Scientist: The target is a Roadblock/LAMTOR2 domain-containing protein from Archaea, and the starting design is a 94-residue minibinder.

Target sequence: MISQKQFEETLKSLESHPGVRGVIITSNDGLPISSTQNLSMEMRENVSALVASLVGRAKAVVTELNEGELNFFTLDTSNGEILVAPENDYVLIVLREKS

Starting design: NNNLKPGETESEASRRLILLRIKGFRLVLKLARKEKASKQQIIVMLTVVAQVVALGLGVTEKDLEKAYKALKENLGEDLANKTMDVIREVVAAN

Computed backbone of the complex, before any changes:
């Protein structure tokens, strides 16, 4: 029987990939929010709100440019790379260190 | 481990596998919406697809059979078959 605990262990194993610093899943509609970064509940809520806003703006750009559907995008930062993959009411966020 | 493609660095291979995990995530959620899967069914689908992707370039027929049995036991035959279509698509994209 697959459980929520096994799901969370699978997300945690994602950090075994070279260069992964953390994984965050956010949701408005009932898939449990999970994070390998050990973020507080307040920080997870703040990140979810910020990411939701950013995704909405990114989708608007894609629509305005008539580019189809947004699949994912990345933020290239001084600490590495943030991969953001929205689907339905969920967003998968992967933090990578600089390659 | 045979996860490197010709000319690929370890960093590039790691990023490729992360992108495959993302592809699996998105395809599962698209299927789940279409099939109106429950939250528990979505968790099962995401977990099994991620486990197969974690195997990298060496996915065998026995690995796929094991994935199917886990899916069928938790989802029933119809949704399990559709989830196996997602798995095959992700494996083929690798």
């Amino acid at each position: 029987m697959i459980s929520q605990k096994q799901f969370e262990e699978t997300l945690k194993s994602l950090e075994s990939h070279p260069g992964v610093r953390g994984v965050i899943i956010t949701s408005n509609d009932g898939l449990p929010i999970s994070s390998t970064q050990n973020l507080s509940m307040e920080m997870r809520e703040n990140v979810s709100a910020l990411v939701a806003s950013l995704v909405g703006r990114a989708k608007a750009v894609v629509t305005e440019l008539n580019e189809g559907e947004l699949n994912f995008f990345t933020l290239d930062t001084s600490n590495g790379e943030i991969l953001v993959a929205p689907e339905n009411d969920y967003v998968l966020i992967v933090l990578r260190e600089k390659s | 481990n045979n996860n490197l493609k010709p000319g690929e660095t370890e960093s590039e291979a790691s990023r490729r596998l992360i992108l495959l995990r993302i592809k699996g995530f998105r395809l599962v959620l698209k299927l789940a919406r279409k099939e109106k899967a429950s939250k528990q069914q979505i968790i099962v689908m995401l977990t099994v697809v991620a486990q197969v992707v974690a195997l990298g370039l060496g996915v065998t027929e026995k690995d796929l059979e094991k994935a199917y049995k886990a899916l069928k036991e938790n989802l029933g035959e119809d949704l399990a078959n559709k989830t196996m279509d997602v798995i095959r698509e992700v494996v083929a994209a690798n």

Where do they meet?

Colleague: The binder's helices lie against a largely hydrophobic surface formed by the target's strands and N-terminal helix, with polar and charged residues around it. All the complexes here are modeled, and the binding outcomes are predictions, not measurements.

Scientist: What happens with Ser11Thr, Arg21Leu and Val44Leu in the binder?

Colleague: Predicted affinity is about the same, so the starting design stays. Leu21 keeps arginine's contact with target Leu14 but loses its hydrogen bond to the target's Thr10 backbone. Thr11 adds a backbone hydrogen bond to target Arg96, and Leu44 still meets target Ile2.

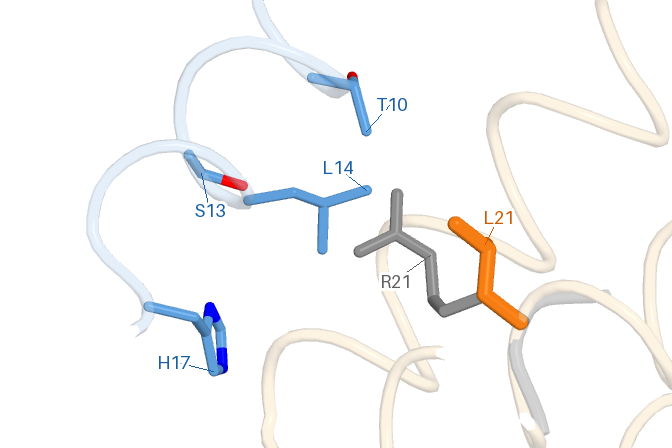
Arg21Leu is shown with the old side chain gray, the new one orange, and target Thr10, Ser13, Leu14 and His17 blue. Each close-up shows one of several predicted models, with close polar atoms joined by dashes; a bond that most other predictions lack is treated as absent in the text.

Scientist: And Ile22Val, Lys30Arg and Arg33Gly?

Colleague: That candidate ranks far lower. Val22 loses its hold on target Leu83 and Ala85, Gly33 gives up a hydrogen bond to target Asn88, and the binder shifts. Arg30 forms a salt bridge with target Glu87, apparently too little compensation.

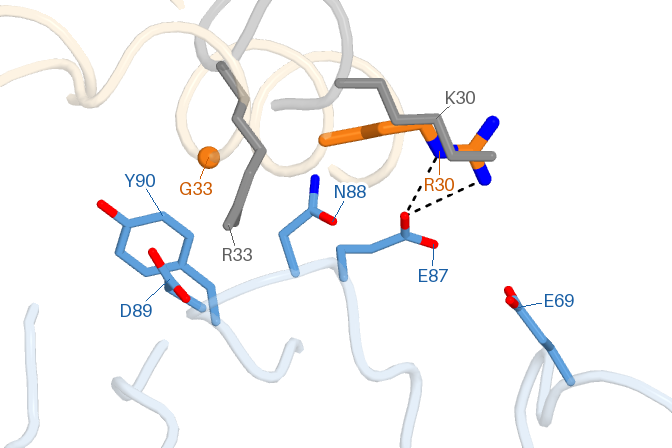
Lys30Arg and Arg33Gly appear with target Glu69, Glu87, Asn88 and Tyr90.

Scientist: What about Phe25Tyr alone?

Colleague: It is predicted to impair binding. The ring, on the first helix, keeps target Leu92 and reaches target Ile25, but binder Ile22 and Ile43 each lose a contact. The added hydroxyl may be costly in such nonpolar surroundings.

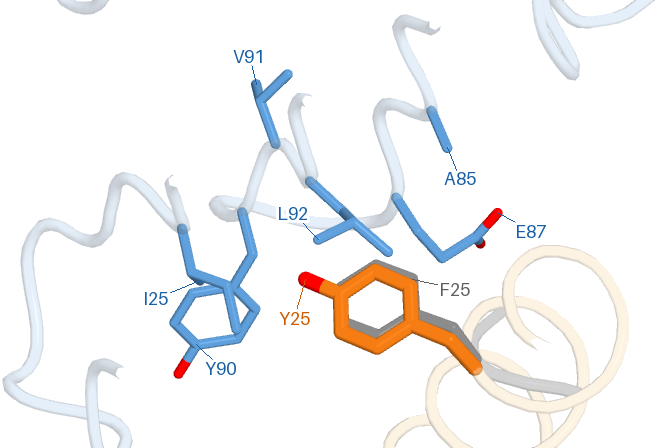
Phe25Tyr is drawn with target Ile25, Tyr90 and Leu92.

Scientist: How do Leu19Lys, Ile22Val and Leu29Lys fare?

Colleague: They come out far behind in the prediction, with no reliable placement for the binder. The original leucines rest against target Phe72, Glu87 and Tyr90. Putting charges there while shrinking residue 22 plausibly disrupts the hydrophobic face.

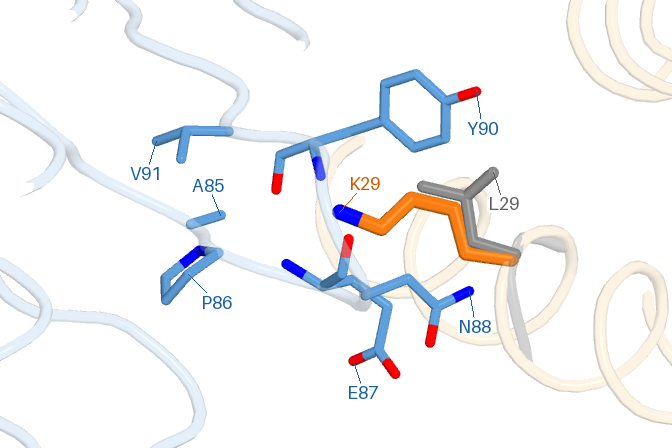
Leu29Lys is laid onto the earlier design's pose, beside target Glu87, Asn88 and Tyr90.

Scientist: What does Arg26Ser do?

Colleague: Predicted affinity is lower. Arg26 hydrogen-bonds to target Asn71, including its backbone, and forms a salt bridge with target Glu87. Short, neutral serine only grazes target Ala85 and Glu87, so reach and charge probably both matter.

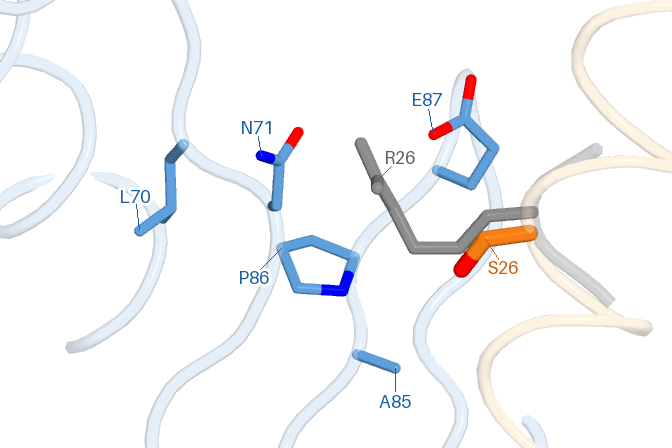
Arg26Ser is shown near target Asn71, Ala85 and Glu87.

Scientist: And Ser14Trp?

Colleague: It ranks lower. Serine hydrogen-bonds to the backbone of Pro18 in a target loop. Tryptophan lies against target His17 and Pro18 without that bond, suggesting that extra surface is a poor substitute here.

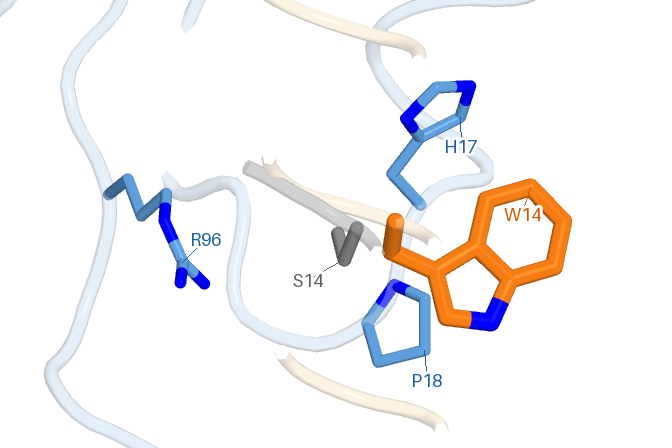
Ser14Trp appears beside target His17, Pro18 and Arg96.

Scientist: What about Arg21Tyr?

Colleague: It is predicted to improve binding greatly and becomes the best design so far. Tyr21 gives up the hydrogen bond to target Thr10 but spans Leu14 on the target's helix and Leu92 on its sheet. Binder Ile22 also gains target Phe72. An aromatic ring probably fills this nonpolar space better than charged arginine. Leucine brings no gain in its earlier combination, so hydrophobicity alone may not suffice.

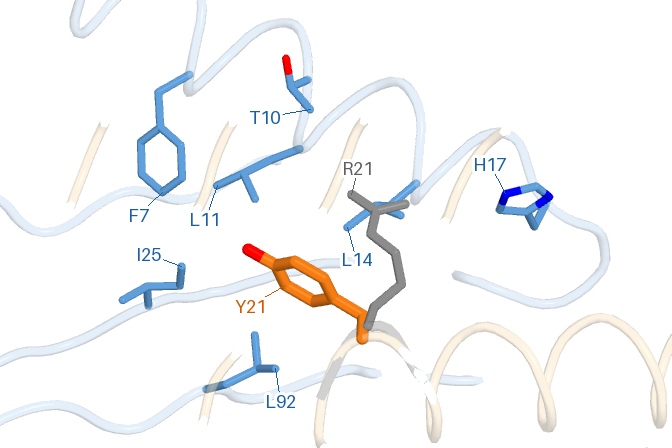
Arg21Tyr is drawn with target Thr10, Leu14, His17 and Leu92.

Scientist: With Tyr21 carried forward, what do Leu29Arg, Arg33Tyr and Leu46Gly do?

Colleague: The candidate is expected to be a much weaker binder, and its position is uncertain. Before the change, Leu29 meets target Glu87 and Tyr90, Arg33 bonds to target Asn88, and Leu46 covers target Phe7. Glycine removes that cover and may loosen the second helix, but any of the substitutions could contribute.

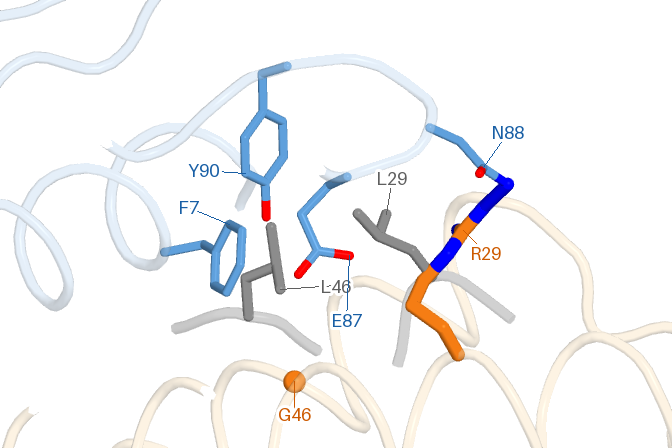
Leu29Arg and Leu46Gly are shown with target Phe7, Glu87 and Tyr90.

Scientist: And Lys23Met, Arg33Lys and Arg88Asn?

Colleague: The ranking is essentially unchanged, and they are not kept. Binder positions 23 and 88 have no lasting target contact before or after. Lys33 still lies against target Asn88 without arginine's hydrogen bond, which suggests that bond is dispensable.

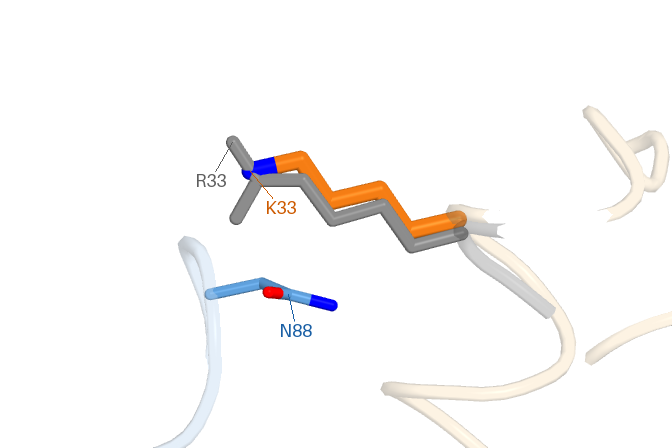
Arg33Lys appears beside target Asn88.

Scientist: How about Lys39Ile, Ile43Thr and Asn74Thr?

Colleague: Together they come out behind in the prediction. Residue 39 only brushes target Tyr90 either way. Smaller, more polar Thr43 loses target Phe7, while Thr74, on the third helix, loses target Met1 and Ile2, including a backbone hydrogen bond. A looser hold on the target's N-terminal region is a likely cause.

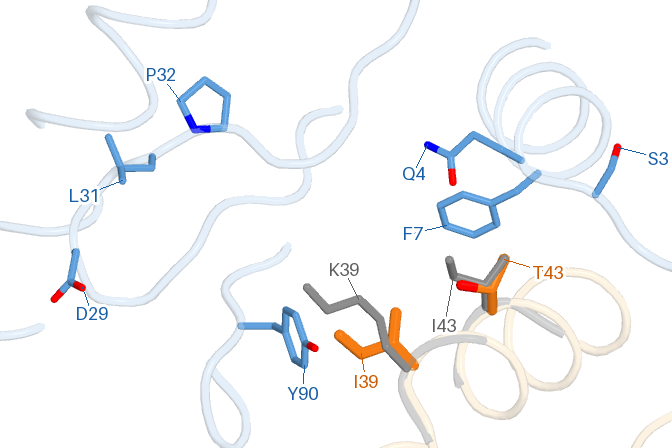
Lys39Ile and Ile43Thr are drawn with target Phe7, Asp29, Leu31 and Tyr90.

Scientist: What does Ile22Met change?

Colleague: Predicted affinity stays about level, so isoleucine remains. Methionine retains the target's Phe72, Leu83 and Ala85 and adds its Val84, Leu92 and Val94. The wider contact brings no clear gain, perhaps because a flexible side chain costs more to hold still.

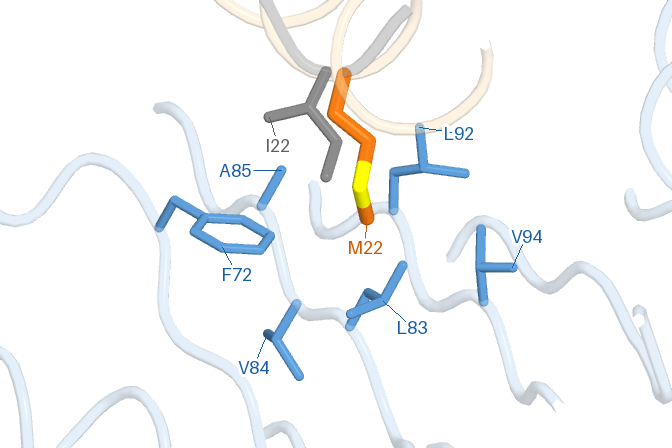
Ile22Met is shown among target Phe72, Leu83, Ala85, Leu92 and Val94.

Scientist: And Glu10Ile?

Colleague: It ranks about the same and is left out. Either side chain touches target Pro18, so charge seems to matter little at this spot.

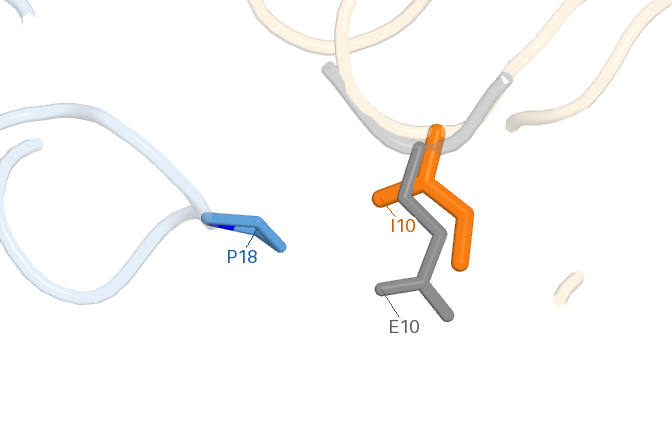
Glu10Ile appears next to target Pro18.

Scientist: What happens with Phe25Asp, Lys30Ile and Lys39Thr?

Colleague: Predicted affinity is far lower, and no dependable binding arrangement emerges. Phe25 normally nestles among target Ile25, Tyr90, Val91 and Leu92, where burying aspartate is probably expensive. Ile30 also cannot reproduce lysine's salt bridges to target Glu69 and Glu87, while Lys39 has little contact to lose. Their effects cannot be separated.

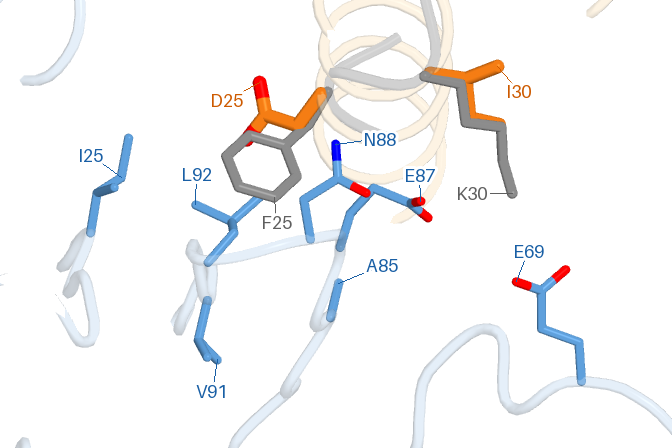
Phe25Asp and Lys30Ile are laid onto the earlier design's pose, near target Ile25, Glu69, Glu87 and Leu92.

Scientist: And Leu17Met, Leu29Phe and Asn74His?

Colleague: This candidate ranks lower. The substituted residues' contacts don't explain it: Met17 engages target His17 more fully, and Phe29 and His74 keep their predecessors' partners. The cost may be indirect, since binder Tyr21 loses target Leu92 and binder Phe25 loses target Tyr90 and Val91.

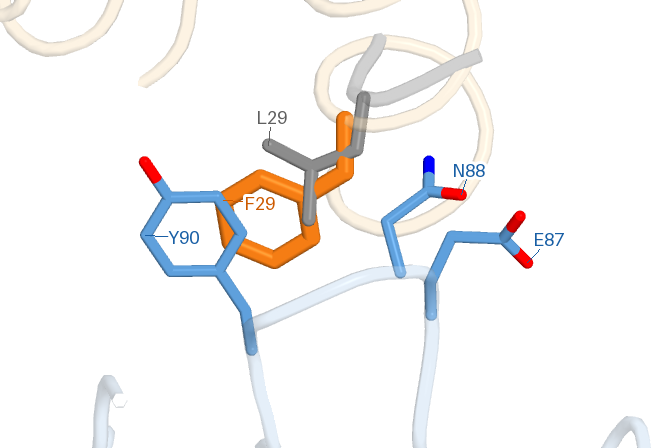
Leu29Phe is drawn with target Glu87, Asn88 and Tyr90.

Scientist: What about Glu10Leu, Ile22Trp and Gln51Thr?

Colleague: They are predicted to impair binding severely. Leu10 and Thr51 make no stable contact. Trp22 leaves the target's Phe72 and Leu83 for its Leu92, Ile93 and Val94, while binder Tyr21 and Phe25 lose contacts on the sheet. The bulky ring may crowd its neighbors, though it is not tested alone.

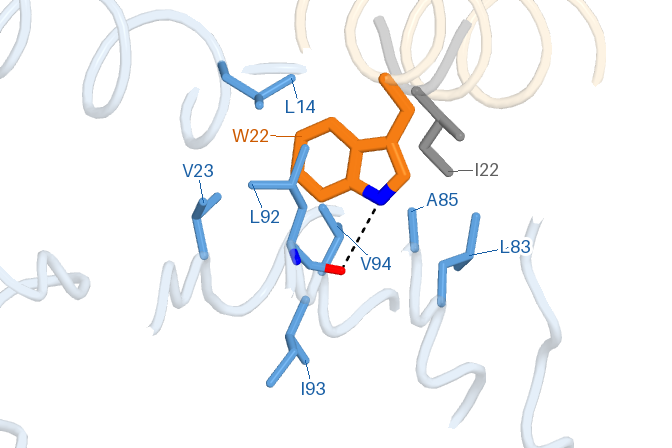
Ile22Trp is shown with target Leu83, Ala85, Leu92, Ile93 and Val94.

Scientist: How do Ile18Gly, Ala50Val and Gln51Asn compare?

Colleague: They fall far behind in the prediction. Val50 and Asn51 both engage target Thr10 more closely, but Gly18 loses isoleucine's contacts with target Val20 and Val94. Glycine probably leaves a hydrophobic gap and may destabilize the first helix.

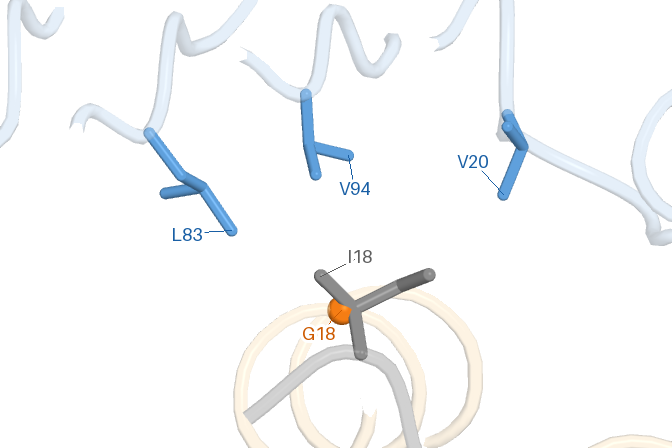
Ile18Gly appears with target Val20, Leu83 and Val94.

Scientist: And Arg33Ser by itself?

Colleague: It ranks far lower. Serine still touches and hydrogen-bonds to target Asn88, so the local contacts don't explain the drop. Elsewhere, binder Tyr21 loses target Leu92 and binder Ile22 loses target Ala85. Since lysine is tolerated, a long, positive side chain may help seat the helix.

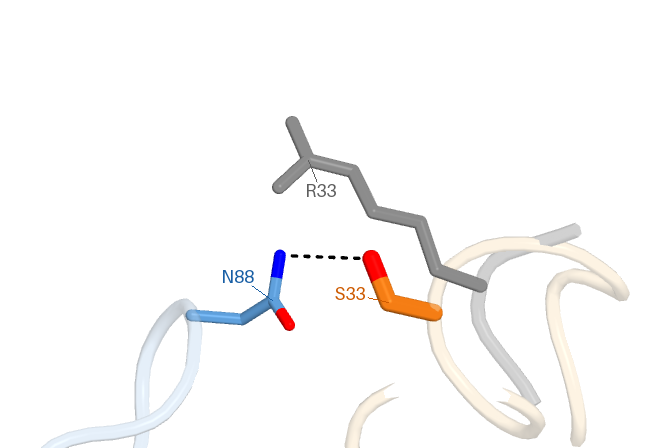
Arg33Ser is drawn beside target Asn88.

Scientist: What do Arg33Lys, Ala50Phe and Asn74Gln do?

Colleague: That candidate is expected to be a stronger binder and becomes the best design so far. Ala50 only skims the target's helix, whereas Phe50 settles against its Phe7, Thr10 and Leu11. Lys33 stays against target Asn88, and Gln74 preserves the contacts with target Met1 and Ile2. Binder Tyr21 trades target Leu92 for a hydrogen bond to target His17. Filling the space at position 50 is a plausible explanation, but no candidate isolates it.

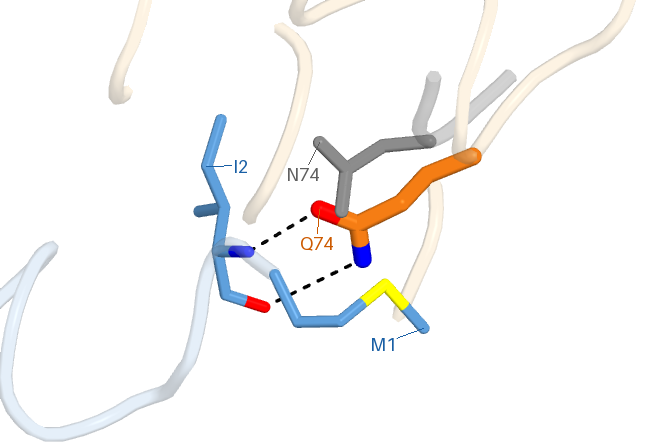
Asn74Gln is shown with target Met1 and Ile2.

Scientist: With those carried forward, what about Phe25Met?

Colleague: Predicted affinity hardly moves, so phenylalanine stays. Methionine keeps the target's Leu92 and exchanges its Ile25, Tyr90 and Val91 for Ala85. Together with the tyrosine and aspartate candidates, this suggests that nonpolar character matters more here than a ring.

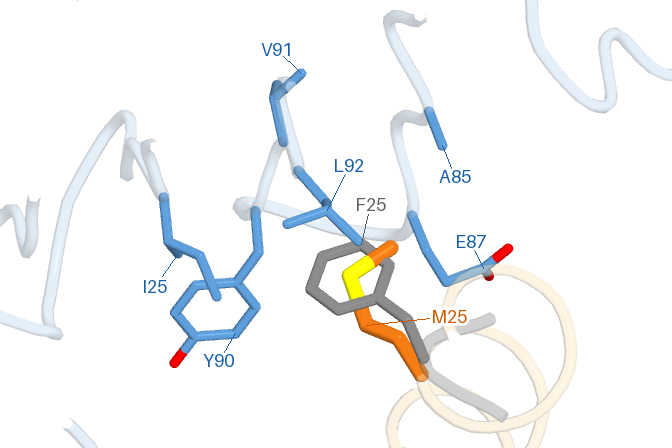
Phe25Met appears among target Ile25, Ala85, Tyr90 and Leu92.

Scientist: Which design is best overall?

Colleague: The one carrying Arg21Tyr, Arg33Lys, Ala50Phe and Asn74Gln. It ranks far higher than the start, and its interface is predicted with confidence.

Final design: NNNLKPGETESEASRRLILLYIKGFRLVLKLAKKEKASKQQIIVMLTVVFQVVALGLGVTEKDLEKAYKALKEQLGEDLANKTMDVIREVVAAN

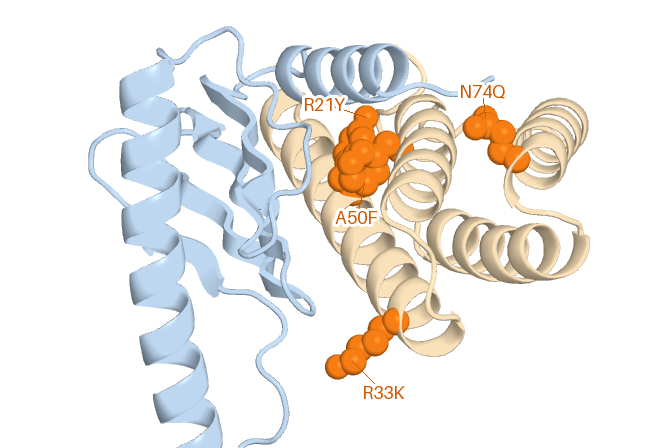
The whole final complex shows the target pale blue and the binder pale orange, with side chains that differ from the start as orange spheres.

Scientist: So what does this target want from a binder?

Colleague: The predictions favor a first helix with a hydrophobic face, made of binder Ile18, Leu19, Ile22, Phe25 and Leu29, against the target's sheet and adjoining loops. Positions 22 and 25 also accept methionine. Tyrosine at binder position 21, beside target Leu14 and His17, is the clearest single gain.

Around that face, they favor Ser14 bonding to the target's Pro18 backbone, Arg26 reaching target Asn71 and Glu87, and arginine or lysine at position 33 beside target Asn88. Binder Arg15 and Lys30 add salt bridges to target glutamates. At the target's N-terminal region, the preferred design has hydrophobic Ile43, Leu46 and Phe50 around target Phe7, and Gln74 bonding to the target's Ile2 backbone, although that evidence comes from combined substitutions.

The predictions disfavor tryptophan at binder position 14, tyrosine at 25, and serine at 26 or 33. Less certainly, they argue against putting charges or glycine into the hydrophobic contacts, and against valine or tryptophan at 22.